The target is the phosphocarrier protein HPr from a bacterium of the Terrabacteria group. The site lies mainly along a helix near its C-terminus, together with an N-terminal strand and nearby loops.

Target sequence: MPEARVILKNPSGLHARPAAVFVQAANGFTADIILQRDGKEANGKSILAVMGLGAKCGTELVIRAEGEDADQALVTLVELVQAGLGEAS

The binder is a 119-residue nanobody with this starting sequence: QVQLQESGGGLVQAGGSLRLSCAASGYTFSIRSMAWYRQAPGKEREFVAAITRLLVEIYADSVKGRFTISRDNAKNTVYLQMNSLKPEDTAVYYCAAMSRGTGPKFPYWGQGTQVTVSS

Backbone model:
Amino acid sequence: MPEARVILKNPSGLHARPAAVFVQAANGFTADIILQRDGKEANGKSILAVMGLGAKCGTELVIRAEGEDADQALVTLVELVQAGLGEAS
Amino acid sequence: QVQLQESGGGLVQAGGSLRLSCAASGYTFSIRSMAWYRQAPGKEREFVAAITRLLVEIYADSVKGRFTISRDNAKNTVYLQMNSLKPEDTAVYYCAAMSRGTGPKFPYWGQGTQVTVSS
């Protein structure tokens, strides 16, 4: 299962609107998306699961993907996180 | 128009190394994610590695630990360092530039460079 490591740069991390931006993008892919933080896992397509990670600005995430479009999903989601998940900083 | 040109392919013995290069012209290289794919005879093209604009590296499980992707934005070039090569790595290797956002997966492709790993 391919994976990528990325650091949250946006002030709010994976809360509310930034989490929704991530989940909306993840749901555009058929691949399974799993987020990991400090050994905790979350379904990357579930807003409640993603917010439940409690990931803050500066937290390292591992994004894992499995499926036909997993390569596209990983690149897109990493780019989105690196761009700040739609949140000005 | 964007053009991607691969180089560095060739014949190598198992256990050996090769470094592939992909030079881009016709656009600003630094604003796109870049990837390597490969296709062996009779098989589907498969993902090898990608590198994002901000240098995050992504690898297929089959090459992780053996291959390293990198980029030099000043030279508009992406590289694939291939170590510990196996006969199973024999394929045509393609460089691709990813579209921004959710557009076509990789709208720009090179012509490919042959890598042949002998046992």
């Amino acid at each position: 299962m391919p994976e990528a490591r990325v650091i949250l740069k946006n002030p709010s991390g994976l809360h509310a609107r930034p989490a929704a931006v991530f989940v909306q993008a993840a749901n555009g892919f058929t691949a399974d998306i799993i987020l990991q933080r400090d050994g905790k896992e979350a379904n990357g397509k579930s807003i409640l699961a993603v917010m439940g990670l409690g990931a803050k600005c500066g937290t390292e995430l591992v994004i894992r993907a499995e499926g036909e479009d997993a390569d596209q999903a990983l690149v897109t989601l990493v780019e989105l996180v690196q761009a700040g998940l739609g949140e000005a900083s | 128009q964007v053009q991607l040109q691969e180089s560095g392919g060739g014949l190598v013995q198992a256990g050996g190394s090769l470094r592939l290069s992909c030079a881009a012209s016709g656009y600003t290289f630094s604003i796109r994610s870049m990837a390597w794919y490969r296709q062996a005879p009779g098989k589907e093209r498969e993902f090898v590695a990608a590198i994002t604009r901000l240098l995050v590296e992504i690898y297929a499980d089959s090459v992780k630990g053996r291959f390293t992707i990198s980029r030099d934005n000043a030279k508009n070039t992406v590289y694939l360092q291939m170590n510990s090569l196996k006969p199973e790595d024999t394929a045509v290797y393609y460089c691709a530039a990813m579209s921004r956002g959710t557009g076509p997966k990789f709208p720009y492709w090179g012509q490919g460079t042959q890598v042949t790993v002998s046992s």

Every structure and binding outcome here is computed, and none comes from a measurement. Numbering runs sequentially along each chain and follows no antibody scheme.

On the target, the helix presents acidic D71 and E79, polar Q72 and Q82, and hydrophobic L74, V75 and V78, while the strand adds E3 and A4. All mutations are in the binder. Each variant is made from, and compared with, the best design so far, called the parent.

Problem: In terms of predicted binding, is the variant with A50L and R53Q an improvement or a regression over the parent?

Solution: A large regression. In the parent's CDR2, A50 grazes target V75 and R53 forms a salt bridge with target E79. The variant has no reliable binding pose. Leucine may crowd the helix, and glutamine gives up the positive charge, but their effects cannot be separated.

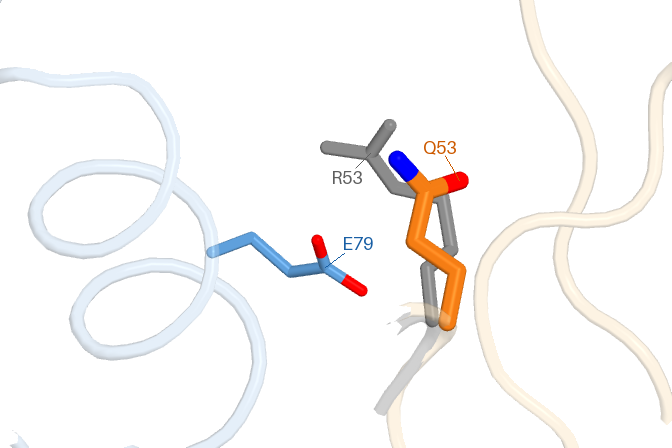
R53Q laid onto the parent's pose near target E79, with the old side chain gray, the new one orange and target residues blue. The close-ups each come from a single predicted structure, whose polar contacts are dashed; the description keeps to bonds found in a majority of the models.

Problem: If we make T52K, do we lose affinity?

Solution: Yes, predicted affinity falls sharply. Binder T52 in CDR2 rests against target V78 and E79 and hydrogen-bonds to Q82. With lysine, the nanobody cannot be placed with confidence. A positive charge near an acid sounds attractive, but this spot probably lacks room for so long a side chain.

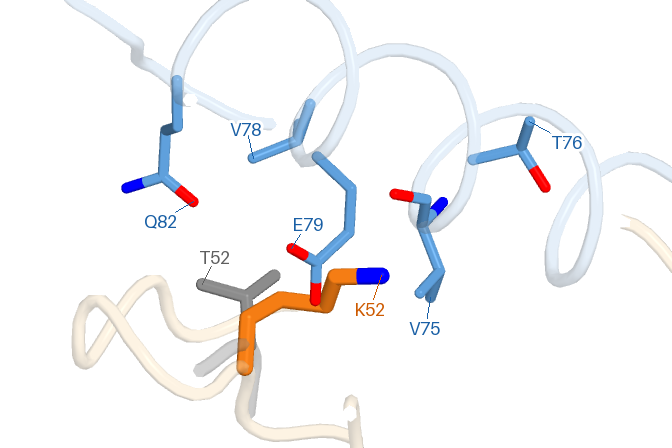
T52K laid onto the parent's pose, with target V75, T76, V78, E79 and Q82.

Problem: Can we order S33M with V56E without worrying about losing binding?

Solution: No, binding is expected to drop steeply. Binder S33 in CDR1 hydrogen-bonds to target E79, and binder V56 in CDR2 lies against target V78 and Q82. No dependable complex emerges for the variant. Methionine lacks serine's hydroxyl, and glutamate puts charge beside a hydrophobic residue, so either could be responsible.

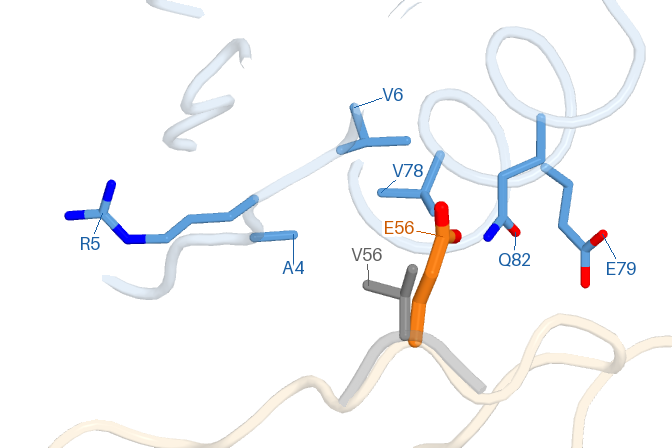
V56E laid onto the parent's pose, with target residues including V78, E79 and Q82.

Problem: What verdict describes the predicted binding consequence of S33H with K105E?

Solution: Decline, and a large one. In the parent, S33 bonds to target E79 and K105 in CDR3 leans on target Q72, whereas the variant's pose is uncertain. Histidine may be too bulky, and an added glutamate may be repelled by the acidic helix.

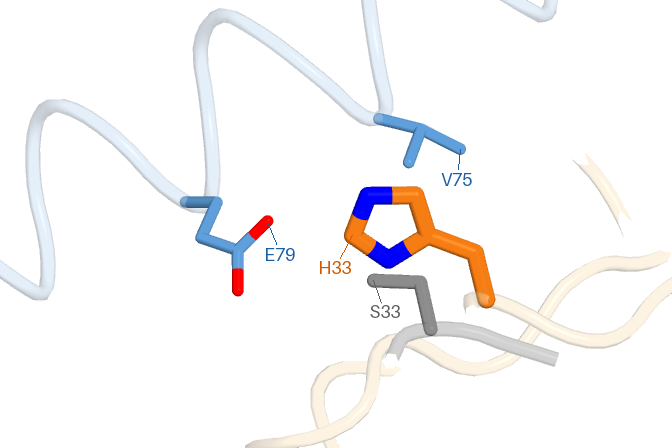
S33H with target V75 and E79.

Problem: Is R32K an improvement or a regression in binding?

Solution: A predicted improvement. Binder R32 in CDR1 has no consistent partner, but lysine settles against target E79, and neighbouring binder S33 gains a backbone hydrogen bond with the same glutamate. Since the charge is unchanged, the benefit probably comes from how the slimmer side chain fits. This variant becomes the parent.

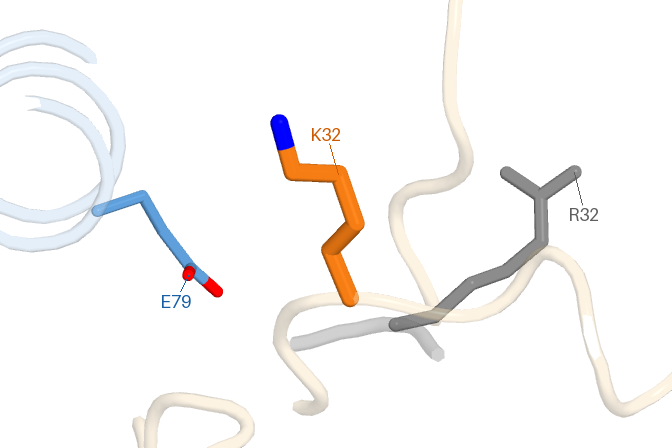
R32K with target E79.

Problem: If we make R53N and L54N, do we lose affinity?

Solution: Yes, modelled affinity falls. In CDR2, position 53 loses its backbone hydrogen bond with target E79, while N54 touches target Q82 as leucine does. Binder K32 gains a salt bridge to E79, but binder T52 loses its hydrogen bond to Q82. The pair of mutations may seat the loop less well on the helix.

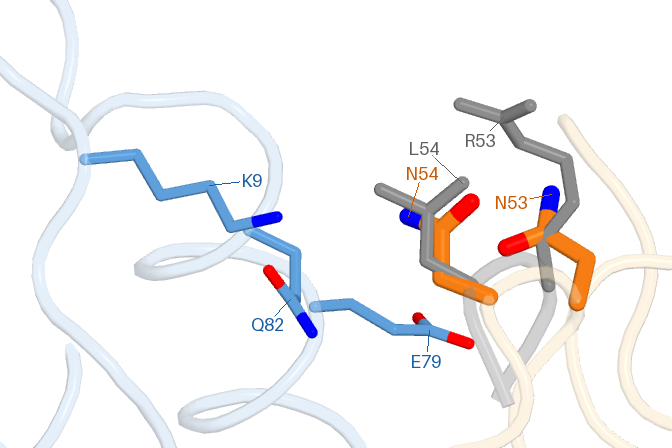
R53N and L54N with target K9, E79 and Q82.

Problem: Can we order L55G with K105G and expect to keep binding?

Solution: Yes, binding is predicted to improve. Position 55 in CDR2 has no lasting target contact before or after, and position 105 only brushes target Q72 either way, so the contacts do not explain the gain. Glycine might let a loop bend with less strain. Both mutations are carried forward.

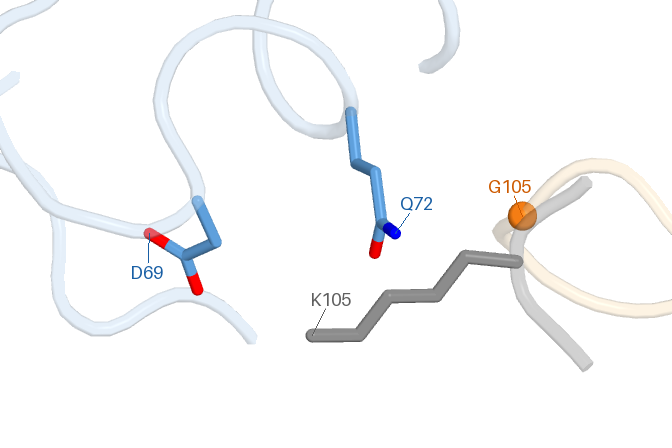
K105G with target D69 and Q72.

Problem: What is M98N predicted to do to binding?

Solution: Improve it. Binder M98 in CDR3 lies against target V75, whereas asparagine hydrogen-bonds to target E79, and binder K32 gains a salt bridge there too. In exchange, E79 loses its backbone hydrogen bonds with binder S33 and R53 and its packing with T52. Polar side chains around this carboxylate apparently outweigh those losses. M98N joins the parent.

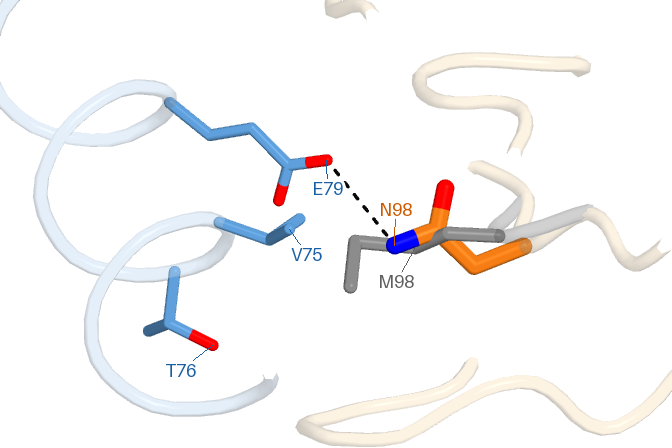
M98N with target V75, T76 and E79.

Problem: For binding, is S33A with G105R an improvement or a regression?

Solution: A large computed regression. Alanine lacks the serine hydroxyl and has only a backbone hydrogen bond with target E79, and binder N98 loses its own bond to that residue. R105, like glycine, merely skims target Q72. Extra packing by binder T52 and V56 does not compensate. The disturbed bonding around E79 is a plausible cause, though the arginine may contribute.

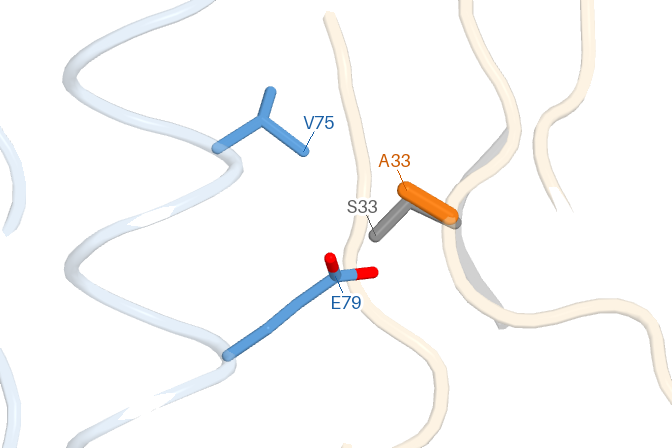
S33A with target V75 and E79.

Problem: If we make I58V, do we lose affinity?

Solution: Yes, predicted affinity falls a long way. Binder I58 in CDR2 spans target A4, L74 and V75, linking strand and helix, while valine reaches only L74. Removing a single carbon probably leaves this hydrophobic patch underfilled, so even a conservative mutation can be costly.

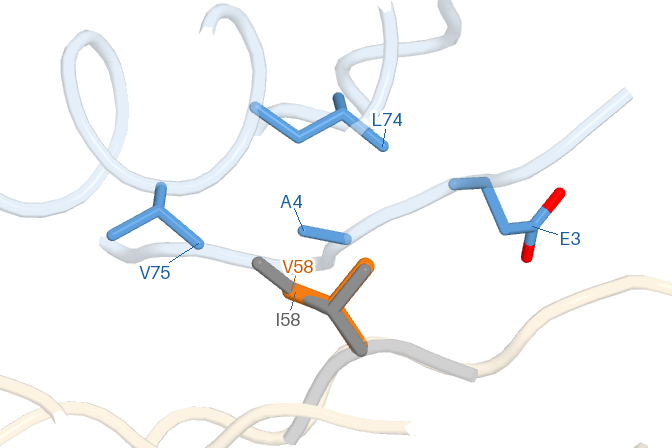
I58V with target E3, A4, L74 and V75.

Problem: Can we order A50V with F106V without risking binding?

Solution: No, a steep drop is predicted. Both positions face target V75, which binder A50 touches lightly and F106 in CDR3 presses against. The variant finds no convincing pose. Valine may be too large at the first position, too small at the second, or both.

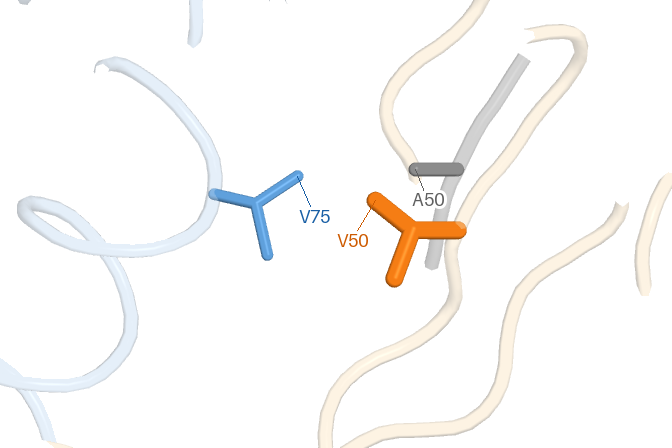
A50V with target V75.

Problem: Which word sums up the expected effect of Y59R on binding?

Solution: Decline, by a wide margin. Binder Y59 in CDR2 only grazes target P2, and arginine grazes target P2 and E3. These faint contacts do not account for the loss. Perhaps the aromatic ring supports the nanobody's own structure beside I58.

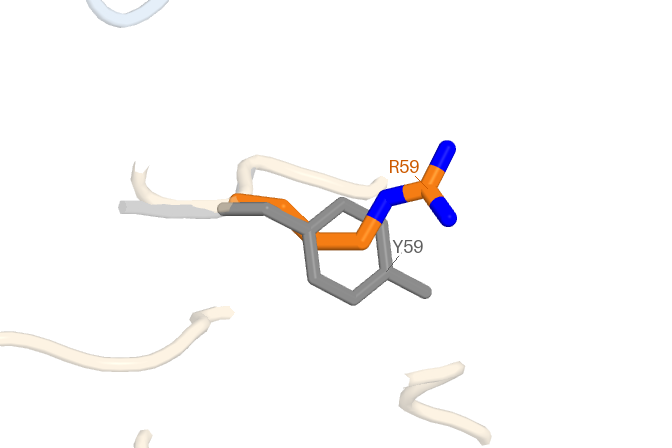
Y59R, with no target residue close enough to be drawn.

Problem: Is E57R an improvement or a regression over the parent?

Solution: Neither, as predicted binding is about on par. Glutamate and arginine at this CDR2 position both make only glancing contact with target E3. Reversing a charge seems to matter little when the side chain is so loosely engaged. The parent keeps E57.

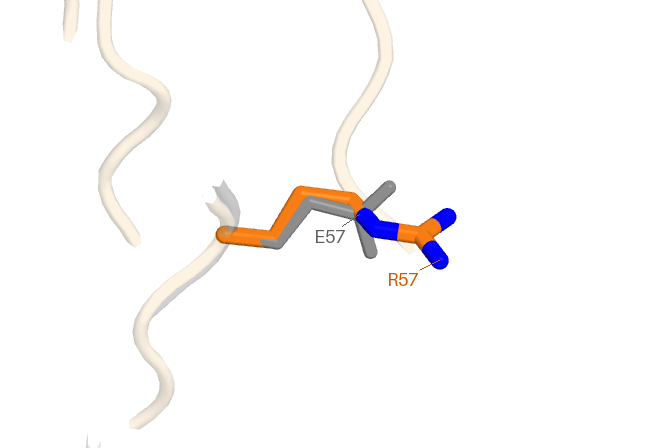
E57R, with no target residue near enough to show.

Problem: If we make S33H and P104Y, do we lose affinity?

Solution: Yes, computed affinity falls heavily. Binder H33 still hydrogen-bonds to target E79 and adds packing against it and V75. In CDR3, P104 rests on target F29, and tyrosine also reaches target A25 and T76. Despite further gains in CDR2, the salt bridges from binder K32 to target E79 and binder K64 to target E3 disappear, as does the packing of binder D61 on target M1. The larger residues may shift the nanobody, adding contacts at the expense of more valuable ones.

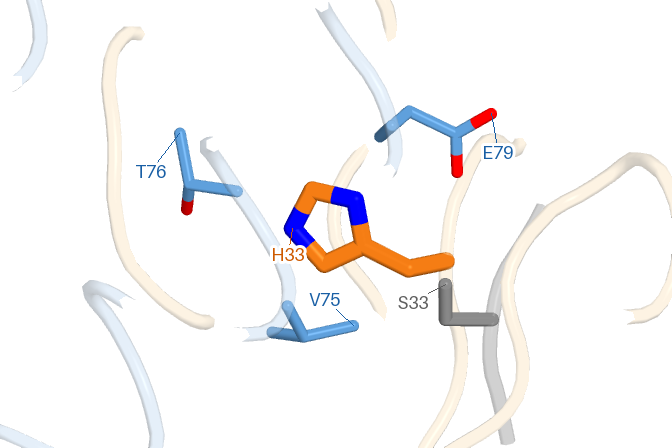
S33H with target V75, T76 and E79.

Problem: Can we order Y59F without worrying about binding?

Solution: Yes, binding is predicted to hold about steady. Phenylalanine brushes target P2 just as tyrosine does, which suggests that the hydroxyl is dispensable while the ring remains. With no clear gain, the parent keeps Y59.

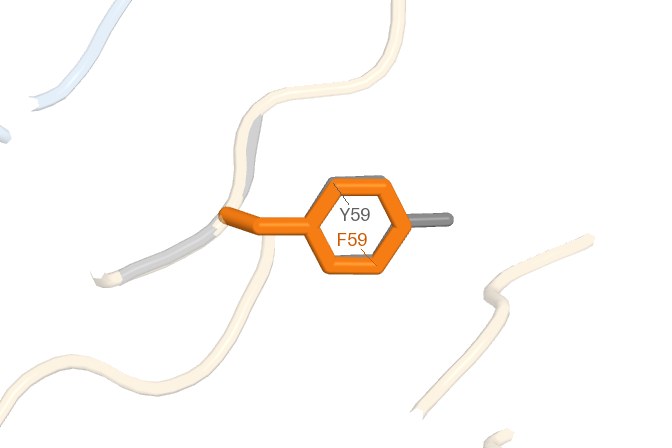
Y59F, with no target residue close enough to appear.

Problem: What verdict captures the modelled binding consequence of Y59M?

Solution: Decline, though a smaller one than with arginine. Methionine keeps the faint touch on target P2 and adds one on E3, which again explains little. The series suggests that binder position 59 prefers an aromatic ring, with a flexible hydrophobic chain only a partial substitute.

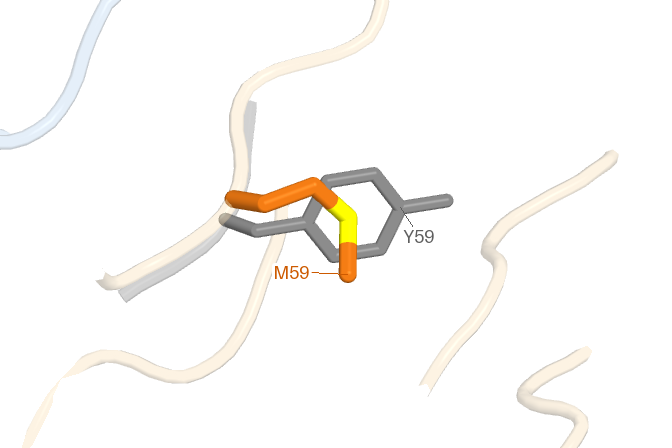
Y59M, with no target residue near enough to be drawn.

Problem: Is S33R with I58R an improvement or a regression in binding?

Solution: A large predicted regression, with no trustworthy pose. In the parent, S33 bonds to target E79 and I58 covers target A4, L74 and V75. Arginine may overfill the first site and bury a charge at the second, although the blame cannot be divided.

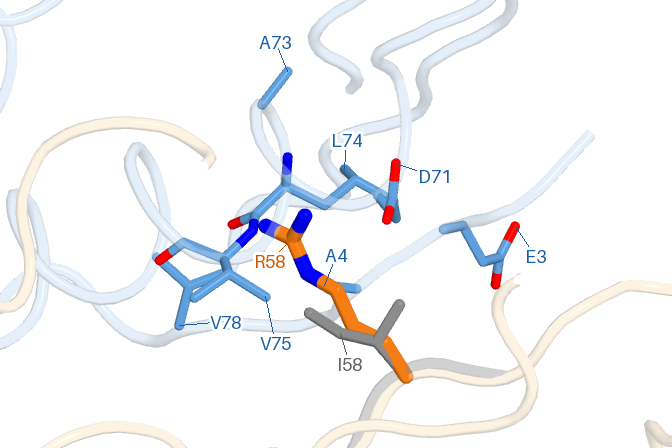
I58R laid onto the parent's pose, with target residues including A4, L74 and V75.

Problem: If we make S33D and T52H, do we lose affinity?

Solution: Yes, expected affinity falls greatly. The parent uses S33 to bond with target E79, and T52 to touch target V78 and bond with Q82. The variant cannot be positioned reliably. Aspartate would likely repel E79, and histidine may not fit where threonine sits.

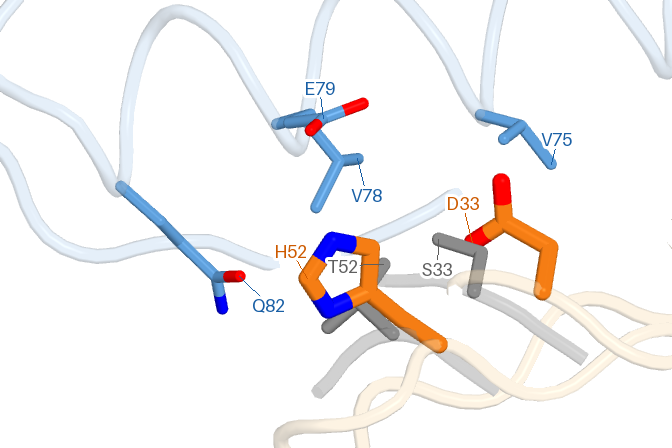
S33D and T52H with target V75, V78, E79 and Q82.

The best design overall carries R32K, L55G, M98N and K105G. It is predicted to bind far better than the start, and its interface is modelled with confidence.

Final sequence: QVQLQESGGGLVQAGGSLRLSCAASGYTFSIKSMAWYRQAPGKEREFVAAITRLGVEIYADSVKGRFTISRDNAKNTVYLQMNSLKPEDTAVYYCAANSRGTGPGFPYWGQGTQVTVSS

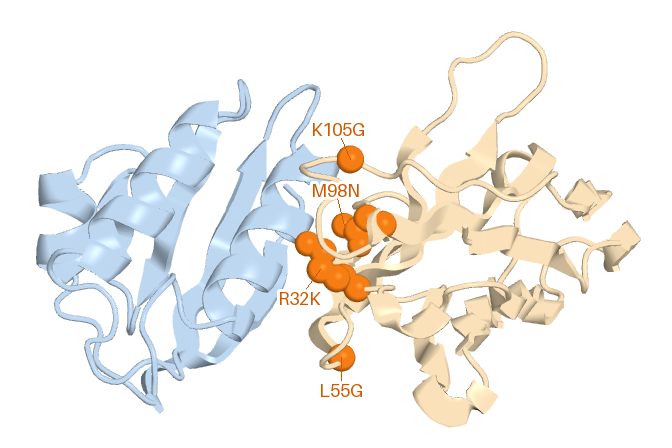
The final complex, with the target pale blue, the binder pale orange and the side chains that differ from the start as orange spheres.

What, then, does this target want from a binder? The predictions favor a polar cluster around target E79, with lysine at binder position 32 for a salt bridge, and serine at 33 and asparagine at 98 for hydrogen bonds. They also favor close hydrophobic cover, most clearly isoleucine at 58 over target A4, L74 and V75. Binder F106 adds to the cover on V75, binder T52 and V56 meet target V78, and binder T52 and L54 engage target Q82.

Around this core, binder P104 rests on target F29. The framework contributes Y37 and F47 against target D71, D61 against target M1, and K64 in a salt bridge with target E3. Where contact is slight, the predictions favor an aromatic ring at binder position 59 and glycines at 55 and 105, judged only as a pair, while position 57 accepts either glutamate or arginine.

Single mutations argue against lysine at 52, valine at 58, and arginine or methionine at 59. Combined mutations, less decisively, argue against replacing S33 or R53, enlarging A50, shrinking F106, or bringing acidic side chains toward the helix. Overall, the predictions favor compact polar partners for target E79 and well-fitted hydrophobic side chains beside them over added bulk.